Substitutions in an antibody Fv modelled against a bacterial DUF3489 domain-containing protein

Target, a bacterial DUF3489 domain-containing protein (possibly one domain of it): MASEKIEVENVNHPGKTNRVDAAKYRAARAAMLKLLPKKAPGMTQHEMMVAMRDALPESLFPGTTTSWWMKTVQLDLEAKGLVVREATKPLRWRKK

Starting Fv: VH: EVQLVQSGAEVKKPGESLKISCKGSGYTSTQLWIGWVRQMPGKGLEWMGIIYLDAGIKRYSPSFQGQVTISADKSITTAYLQWSSLKASDTAMYYCARRDLNTDLDYWGQGTLVTVSS VL: DIVMTQTPLSSPVTLGQPASISCRSSQSLLYDDGIHMLSWLQQRPGQPPRLLIYDASNRASGVPDRFSGSGAGTDFTLKISRVEAEDVGVYYCMQYYSAPRTFGGGTKVEIK

Here is the predicted structure of the unmutated complex.
């Protein structure tokens, strides 16, 4: 059976969606939401990438695929208003 | 200031269980990660795994998966390392160390010496 | 697992002279944000390890400026410009590019 796909948005490309593996998306989304703070200061992309590498199951994310999934989930959740970016240098993200 | 205080030295026999602790202080606990590192007598350092205290997310080194249990109680800012059945080869110094948002293993506990002998 | 190879195993140094420790990784530690995910630790006799350098070249808080880190990709160096008596101990490199974290075998710095 073909694996389930889910549509994701990208805050940088409104109105466009991509289809991605649903099991990987859900696992990455769950991890990101557990890791991001609700209060400022949020996390930088580097901080989130490091944390996500420890948080994600190896069986679903072998090797170096974590960065792609982190960015995919971040852009989708930002498009949906569940994640906000803070105008800091470097940029930071937190839960809304 | 950040401090990690570990439980005291242990002398055990093979087959016994053991749970050692690492208590953090001087810290907001919302982003506290605690890693465990083994140092066998006269040897180098071995990363055992890590836990995020707030959400309980953990990752083991493959070498230690199934050999130990890492756990936490966020209400007292404490991480645990636990064996169900100790072996003589578990004799070592065990360190806990934290990760903050920018650096890995930047503060270290004082160590817990575990001696397993008949 | 990323293999970390340290040289030398032992570095006896005259007080006030420089020391240089090399660390090589089995793959690049360069992350896609431009950061080299490599740390140096110092373990003085009878003490827990202490962070000296992170991200290959950044000194941790409270670390004297005689300690410096450099390198890129797979090849990294820790230098002590003038060794002091308090610098005696074992030095480890550690990668945190991926789990499991892995350490070099250590370099013992001692006064001759």
């Amino acid at each position: 059976m073909a694996s389930e796909k889910i549509e994701v948005e990208n805050v940088n490309h409104p109105g466009k969606t991509n289809r991605v593996d649903a099991a990987k998306y859900r696992a990455a989304r769950a991890a990101m939401l557990k890791l991001l703070p609700k209060k400022a200061p949020g996390m930088t992309q580097h901080e989130m990438m490091v944390a996500m590498r420890d948080a994600l199951p190896e069986s679903l994310f072998p090797g170096t695929t974590t960065s792609w999934w982190m960015k995919t989930v971040q852009l989708d959740l930002e498009a949906k208003g569940l994640v906000v970016r803070e105008a800091t240098k470097p940029l930071r993200w937190r839960k809304k | 200031e950040v401090q990690l205080v570990q439980s005291g030295a242990e002398v055990k026999k093979p087959g016994e269980s053991l749970k050692i602790s690492c208590k953090g202080s001087g810290y907001t606990s919302t982003q506290l990660w605690i890693g465990w590192v083994r140092q066998m007598p006269g040897k180098g350092l071995e990363w055992m795994g890590i836990i995020y205290l707030d959400a309980g997310i953990k990752r083991y080194s493959p070498s230690f998966q199934g050999q130990v249990t890492i756990s936490a109680d966020k209400s007292i800012t404490t991480a645990y390392l636990q064996w169900s059945s100790l072996k003589a080869s578990d004799t070592a110094m065990y360190y806990c160390a934290r990760r903050d948002l920018n650096t890995d293993l930047d503060y270290w506990g004082q160590g817990t010496l575990v001696t397993v002998s008949s | 697992d990323i293999v970390m190879t340290q040289t030398p195993l032992s570095s006896p140094v005259t007080l006030g002279q420089p020391a240089s420790i090399s660390c090589r990784s089995s793959q690049s530690l360069l992350y896609d944000d431009g950061i080299h995910m490599l740390s140096w630790l110092q373990q003085r006799p009878g003490q827990p390890p202490r962070l000296l350098i992170y991200d290959a070249s950044n000194r941790a808080s409270g670390v004297p400026d005689r300690f410096s880190g450099s390198g890129a990709g797979t090849d990294f160096t820790l230098k002590i410009s003038r060794v002091e008596a308090e610098d005696v101990g074992v030095y480890y490199c550690m990668q945190y590019y991926s789990a499991p974290r892995t350490f070099g075998g250590g370099t013992k710095v001692e006064i001759k």

The site was largely helical. Heavy-chain Trp33, Tyr52 and Ile57 gathered around target Leu35, while light-chain CDR-L1 covered target His46 and Met49. Heavy-chain Arg99 and light-chain Arg101 formed salt bridges with target Asp54, and heavy-chain Arg59 formed one with target Glu58.

All structures and binding changes were computed by a model, and none was measured. Each trial modified the template, meaning the best design up to that point. Numbering is sequential along each chain rather than by an antibody scheme, and residues without a heavy-chain or light-chain label belong to the target.

Trial 1. Heavy-chain R59H was paired with light-chain Y31I. The arginine had contacted target Glu58, Asp54 and the Arg53 backbone, and the tyrosine had rested against Met49 and Arg53. Per the model, binding moved sharply downward from the starting template. No reliable complex was predicted, so loss of the salt bridge was only a possible cause.

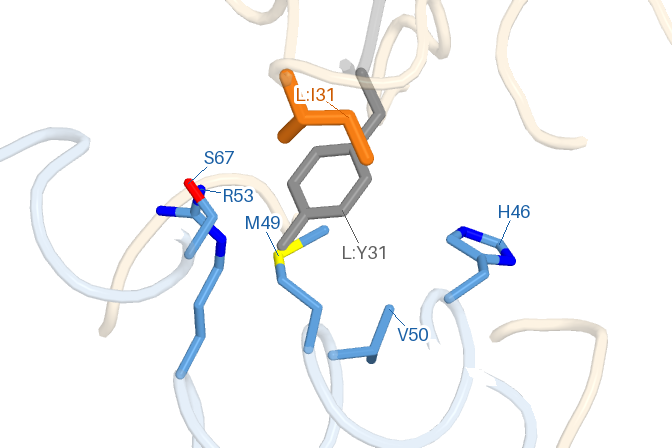
Light-chain Y31I is shown near target His46, Met49 and Arg53, with the old side chain gray, the new one orange and target residues blue. Each close-up shows one of several predicted models, with close polar atoms joined by dashes; the text follows the consensus of the predictions, so the two can differ.

Trial 2. Heavy-chain Q31K replaced a glutamine that had grazed target Met43. This form was predicted to perform better than the template and took its place. The lysine only brushed target Lys34, but heavy-chain Asn102 gained a hydrogen bond to Glu47, and light-chain Tyr31 gained packing against Gln45 and His46. Some other packing was lost, and the benefit may have been indirect.

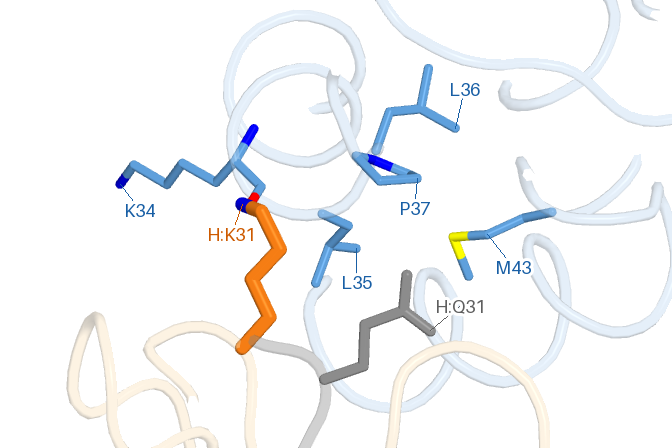
Heavy-chain Q31K is shown with target Lys34, Pro37 and Met43.

Trial 3. Heavy-chain K31I and R59D were combined with light-chain R101W. The lysine had brushed target Lys34, and the arginines had paired with Glu58 and Asp54, respectively. Here the substitutions greatly lowered predicted binding. The model could not place the Fv confidently. Removing two salt bridges and introducing an acid near Glu58 plausibly spoiled the charge match.

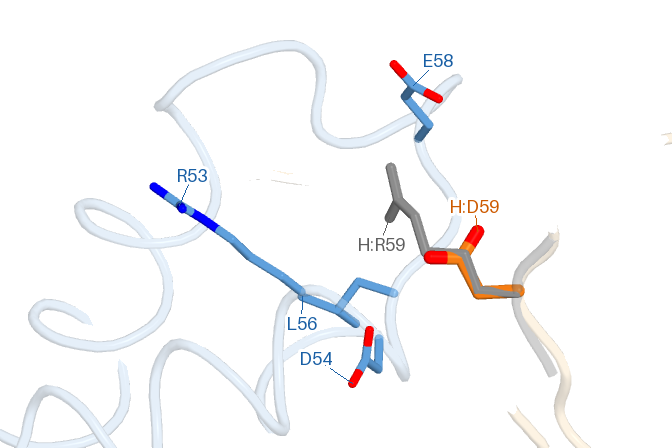
Heavy-chain R59D is overlaid on the earlier pose, beside target Arg53, Asp54 and Glu58.

Trial 4. Heavy-chain A55S and N102L accompanied light-chain S98N. The asparagine had hydrogen-bonded to target Glu47 and the Gly42 backbone, the serine had grazed Arg53, and the alanine had lacked a stable contact. Modelled binding fell far below the template's. Heavy-chain Leu102 retained only packing against Glu47, light-chain Asn98 met Thr64, and heavy-chain Ser55 remained unengaged. The lost hydrogen bonds were a likely contributor, although their effect was not isolated.

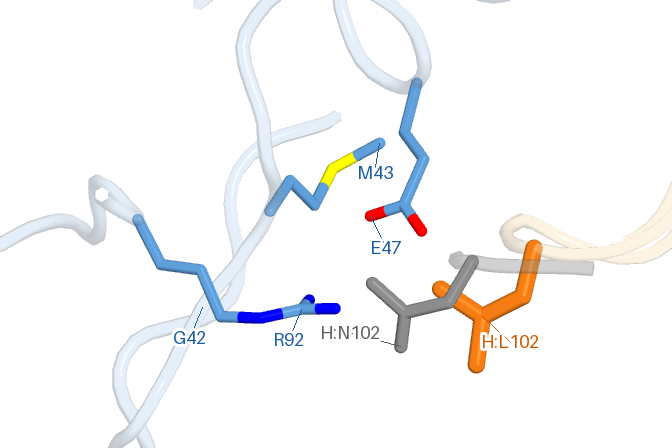
Heavy-chain N102L is shown with target Gly42, Glu47 and Arg92.

Trial 5. Heavy-chain A55Y and R99I replaced an unengaged alanine and an arginine that had lain against target Val50 and Ala51. This form was predicted to perform far worse than the template. No dependable pose emerged, so contacts could not explain the result.

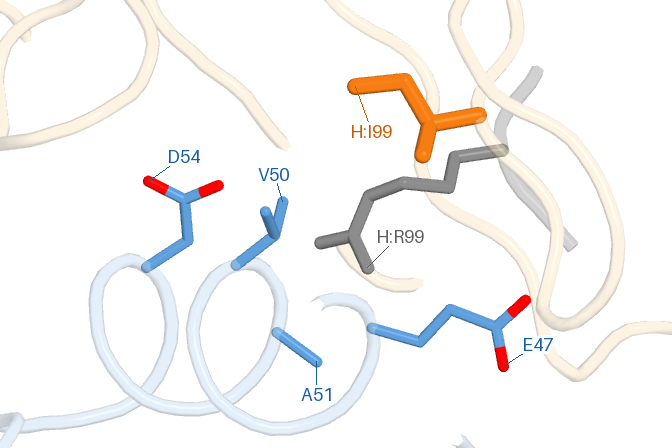
Heavy-chain R99I is shown with target Val50, Ala51 and Asp54.

Trial 6. Light-chain Y31F removed the hydroxyl from a tyrosine that had hydrogen-bonded to target Ser67 and touched Gln45, His46 and Met49. Here the substitution lowered computed binding. The phenylalanine contacted Met49 and Arg53, and light-chain Asp32 lost its salt bridge to Lys71. In this template, the hydroxyl may have helped position the loop.

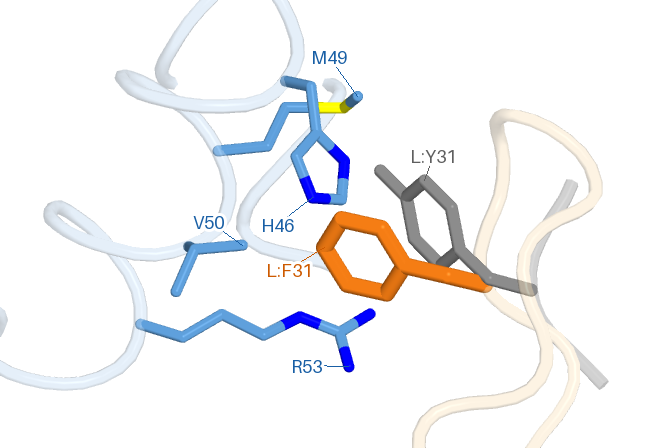
Light-chain Y31F is shown near target His46, Met49 and Arg53, with the old binder overlaid on the new pose.

Trial 7. Heavy-chain N102K replaced the asparagine bonded to target Gly42 and Glu47. Per the model, binding moved downward relative to the template. The lysine made neither hydrogen bond and lay near target Arg92, suggesting that charge repulsion compounded their loss.

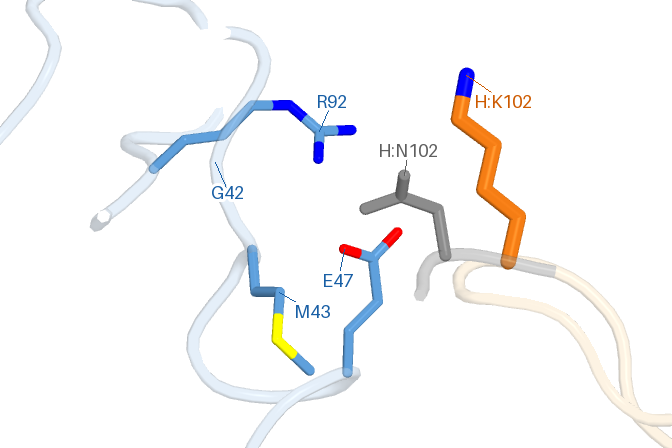
Heavy-chain N102K is shown with target Gly42, Glu47 and Arg92.

Trial 8. Heavy-chain L101F and N102D changed a leucine resting on target Pro37 and Met43, along with the same asparagine. This form was predicted to perform far worse than the template. The phenylalanine met Met43 and Glu47, while the aspartate brought a like charge close to Glu47. With both Glu47 and Arg92 nearby, heavy-chain position 102 appeared to suit a neutral polar side chain.

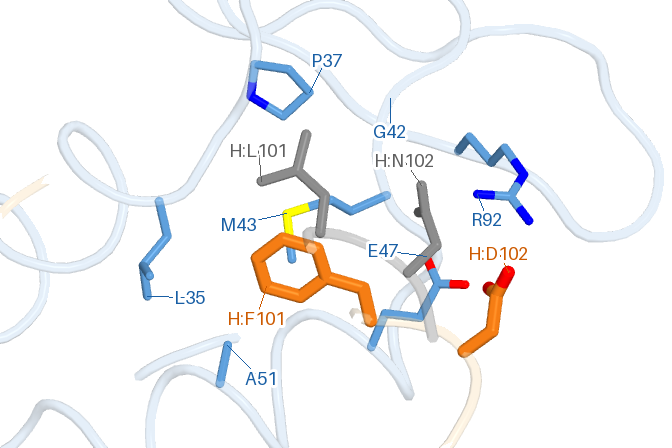
Heavy-chain L101F and N102D are shown with target Pro37, Met43, Glu47 and Arg92.

Trial 9. Light-chain Y31I and Y97D replaced two tyrosines. The first had contacted target Gln45, His46, Met49 and Ser67, and the second had made a backbone hydrogen bond to Arg53. Here the pair greatly lowered predicted binding. The aspartate kept that bond and added a salt bridge to Arg53, but the isoleucine reached only Met49, and polar contacts to His46, Glu47 and Lys71 disappeared. These losses probably outweighed the new charge pair.

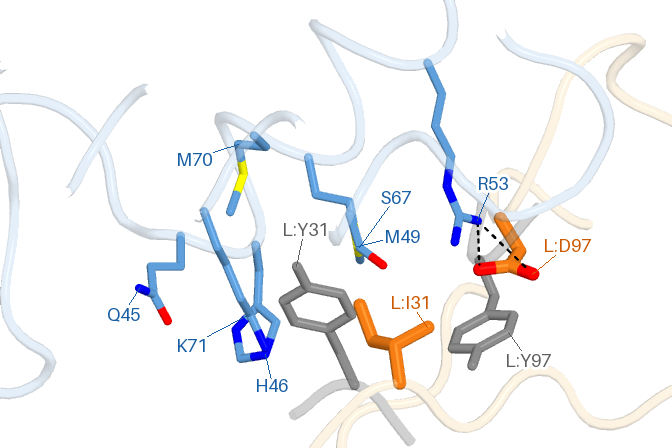
Light-chain Y31I and Y97D are shown with target His46, Met49, Arg53 and Ser67.

Trial 10. Heavy-chain W33G and N102D replaced the tryptophan covering target Leu35, Ala51 and Asp54 and the asparagine bonded to Gly42 and Glu47. Modelled binding moved below the template's. The glycine made no lasting contact, and the aspartate again lay near Glu47. Heavy-chain Tyr52 picked up Ala51 and Asp54, perhaps partly compensating for the missing ring.

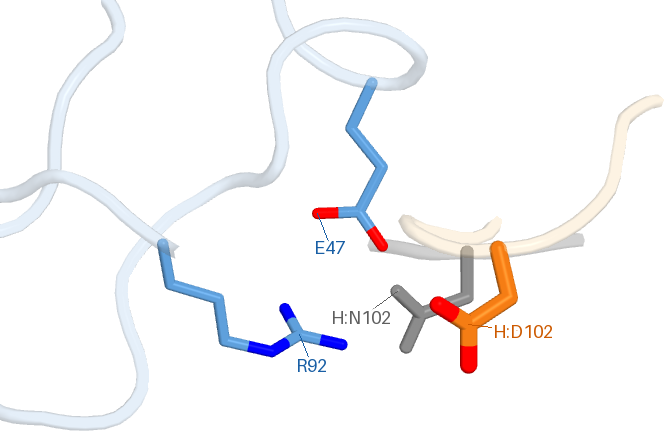
Heavy-chain N102D is shown near target Glu47 and Arg92, with the old binder overlaid on the new pose.

Trial 11. Heavy-chain Y52F was paired with light-chain Y97R. The first tyrosine had touched target Leu35, and the second had bonded through its backbone to Arg53. This form was predicted to outperform the template, and both substitutions were carried forward. The phenylalanine contacted target Leu35 and Ala55, while the arginine preserved the backbone bond. Better hydrophobic packing was a plausible reason, but neither substitution was tested alone.

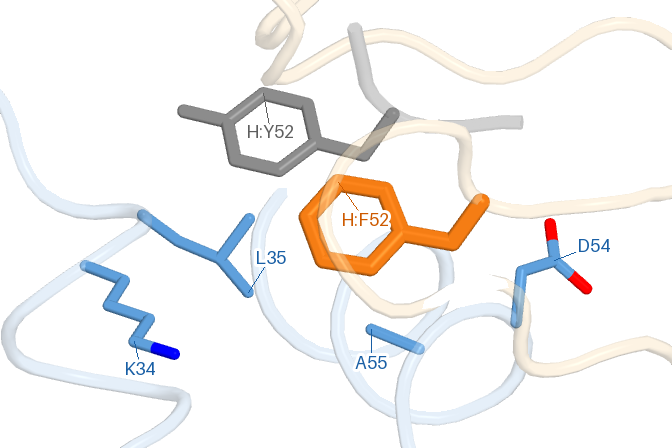
Heavy-chain Y52F is shown with target Leu35, Asp54 and Ala55.

Trial 12. Heavy-chain T103P joined light-chain Y31F and P100L. Only the tyrosine had steadily contacted the target, at Gln45, His46, Met49 and Ser67. Here the substitutions raised predicted binding, and all three entered the template. The phenylalanine lay against His46, Met49 and Val50, while the other two new residues remained unengaged. Heavy-chain Lys31 gained packing against Leu36 and Pro37, although heavy-chain Asn102 lost its bond to Glu47. Because Y31F alone had been unfavorable, the proline changes or the substitutions from trial 11 may have altered how the loops sat.

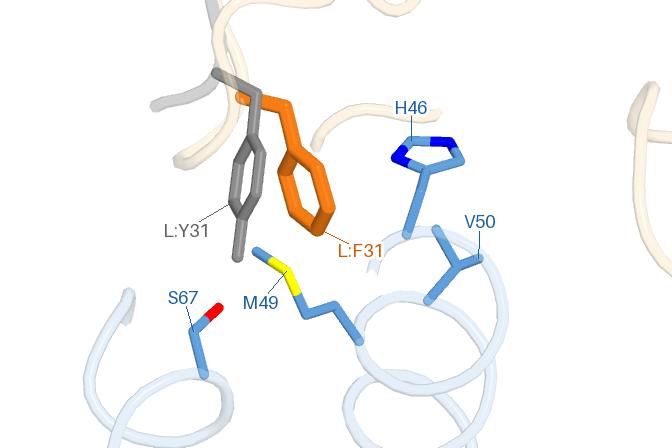
Light-chain Y31F is shown near target His46, Met49 and Val50, with the old binder overlaid on the new pose.

Trial 13. Heavy-chain R99E and light-chain M37H replaced residues that had touched target Val50 and His46, respectively. Per the model, binding moved downward from the template. The glutamate found no stable partner, the histidine only skimmed the target, and heavy-chain Arg59 lost its salt bridge to Glu58. Looser packing at both substituted positions probably contributed.

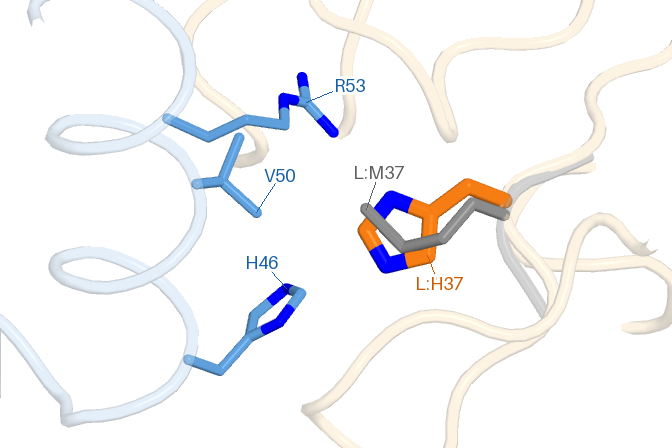
Light-chain M37H is shown with target His46, Val50 and Arg53.

Trial 14. Heavy-chain D54A was combined with light-chain R101G. The aspartate had grazed target Lys34, and the arginine had paired with target Asp54 while lying near Arg53. This form was predicted to perform worse than the template. Neither new residue held a contact, suggesting that the lost salt bridge mattered more than any relief of repulsion from Arg53.

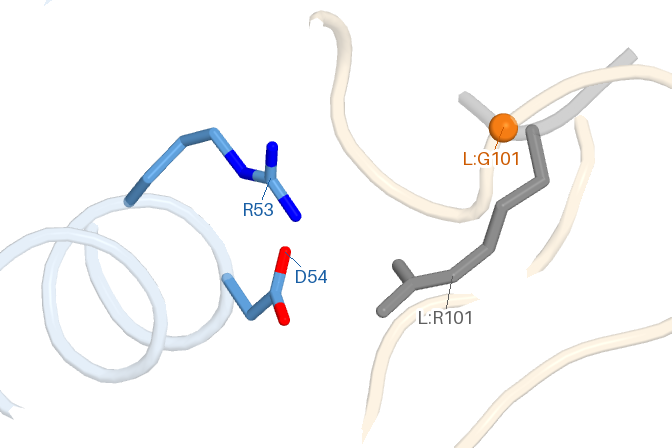
Light-chain R101G is shown with target Arg53 and Asp54.

Trial 15. Heavy-chain K31I accompanied light-chain S98F. The lysine had hydrogen-bonded to the target Lys34 backbone and lain along Leu36 and Pro37, near Lys95, while the serine had brushed Arg53. Here the pair lowered computed binding. The isoleucine touched Pro37 and Met43, and the phenylalanine scarcely reached Arg53. The missing hydrogen bond was a possible cause.

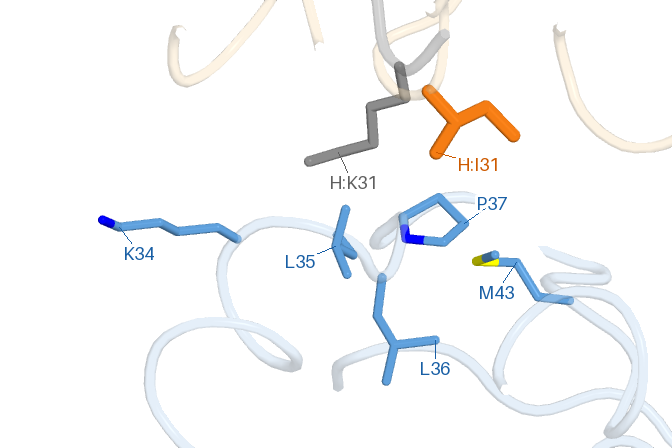
Heavy-chain K31I is shown with target Lys34, Pro37 and Met43.

Trial 16. Heavy-chain A55Q and L101Y were combined with light-chain R97W. The alanine had touched target Lys34, the leucine Met43 and Glu47, and the arginine's backbone Arg53. Modelled binding dropped far below the template's. The new residues kept those contacts and added Ala51 and Thr64, but light-chain Asp32 and Asp33 lost packing against Met49. The extra bulk may have shifted CDR-L1.

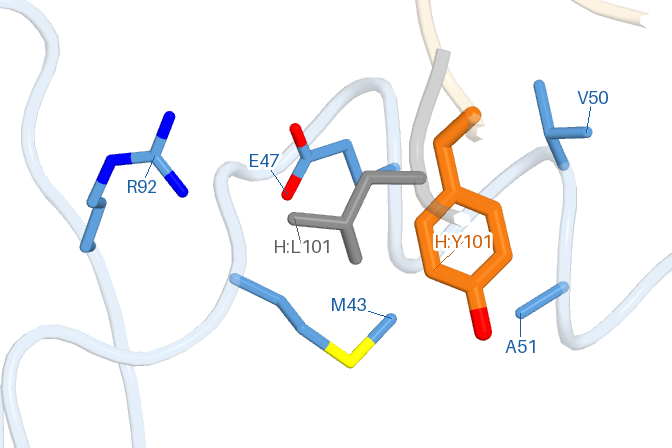
Heavy-chain L101Y is shown with target Met43, Glu47 and Ala51.

Trial 17. Heavy-chain K31F and R99L joined light-chain M37L. The lysine had engaged target Lys34, Leu36 and Pro37, the arginine Val50, and the methionine His46. This form was predicted to perform worse than the template. Heavy-chain Leu99 lacked a stable contact, and light-chain Leu37 met Val50. The phenylalanine reached Leu35 while heavy-chain Trp33 lost it, suggesting competition between the rings.

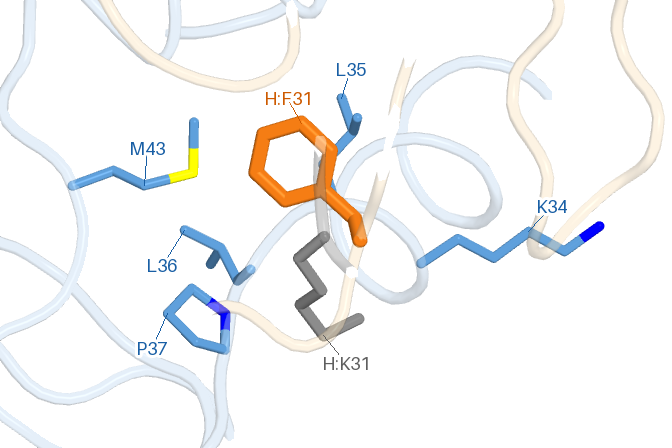
Heavy-chain K31F is shown with target Lys34, Leu35, Pro37 and Met43.

Trial 18. Heavy-chain K31F, replacing the same lysine, was paired with light-chain A99K, where the alanine had skimmed target Arg53 and Asp54. Here the pair greatly lowered predicted binding. The new lysine formed a salt bridge with Glu58, and the phenylalanine touched Leu35 and Pro37. However, heavy-chain Trp33 again lost Leu35, and heavy-chain Arg59 lost its bond to the Arg53 backbone. The new contacts apparently displaced established ones.

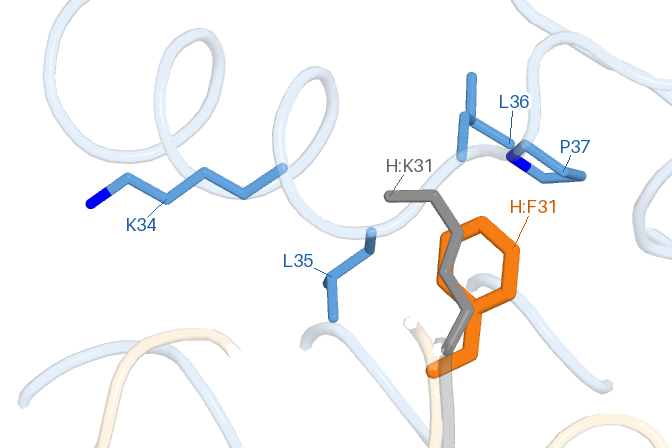
Heavy-chain K31F is shown with target Lys34, Leu35, Leu36 and Pro37.

The best design came from trial 12 and carried heavy-chain Q31K, Y52F and T103P with light-chain Y31F, Y97R and P100L. Its interface was confidently modelled, and its predicted binding was far better than that of the starting Fv.

Final Fv: VH: EVQLVQSGAEVKKPGESLKISCKGSGYTSTKLWIGWVRQMPGKGLEWMGIIFLDAGIKRYSPSFQGQVTISADKSITTAYLQWSSLKASDTAMYYCARRDLNPDLDYWGQGTLVTVSS VL: DIVMTQTPLSSPVTLGQPASISCRSSQSLLFDDGIHMLSWLQQRPGQPPRLLIYDASNRASGVPDRFSGSGAGTDFTLKISRVEAEDVGVYYCMQYRSALRTFGGGTKVEIK

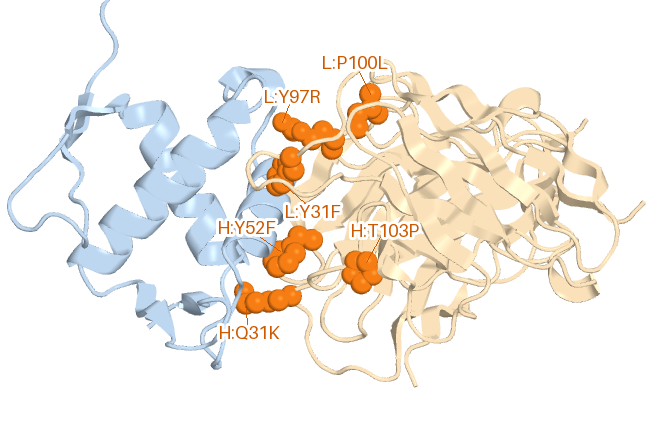
The final complex is shown with the target pale blue, the binder pale orange and side chains that differ from the start as orange spheres.

The predictions favored aromatic packing on two patches: heavy-chain Trp33 and Phe52 against target Leu35, and light-chain Phe31 against His46, Met49 and Val50. That light-chain phenylalanine was preferred to tyrosine only alongside other substitutions. Target Glu58 and Asp54 appeared to suit positive partners, supplied by heavy-chain Arg59 and light-chain Arg101. In the heavy chain, the model also favored lysine at 31 to reach the Lys34 backbone, arginine at 99 against Val50, leucine at 101 against Met43, and neutral asparagine at 102. Light-chain position 97 kept its backbone bond to Arg53 with every side chain tried.

The predictions argued against either charge at heavy-chain 102, hydrophobic residues at heavy-chain 31, aromatic rings at heavy-chain 101, isoleucine at light-chain 31 and removal of the salt-bridging arginines, although most of this evidence came from combined substitutions. They generally favored preserving established contacts over adding a salt bridge or a larger ring at their expense.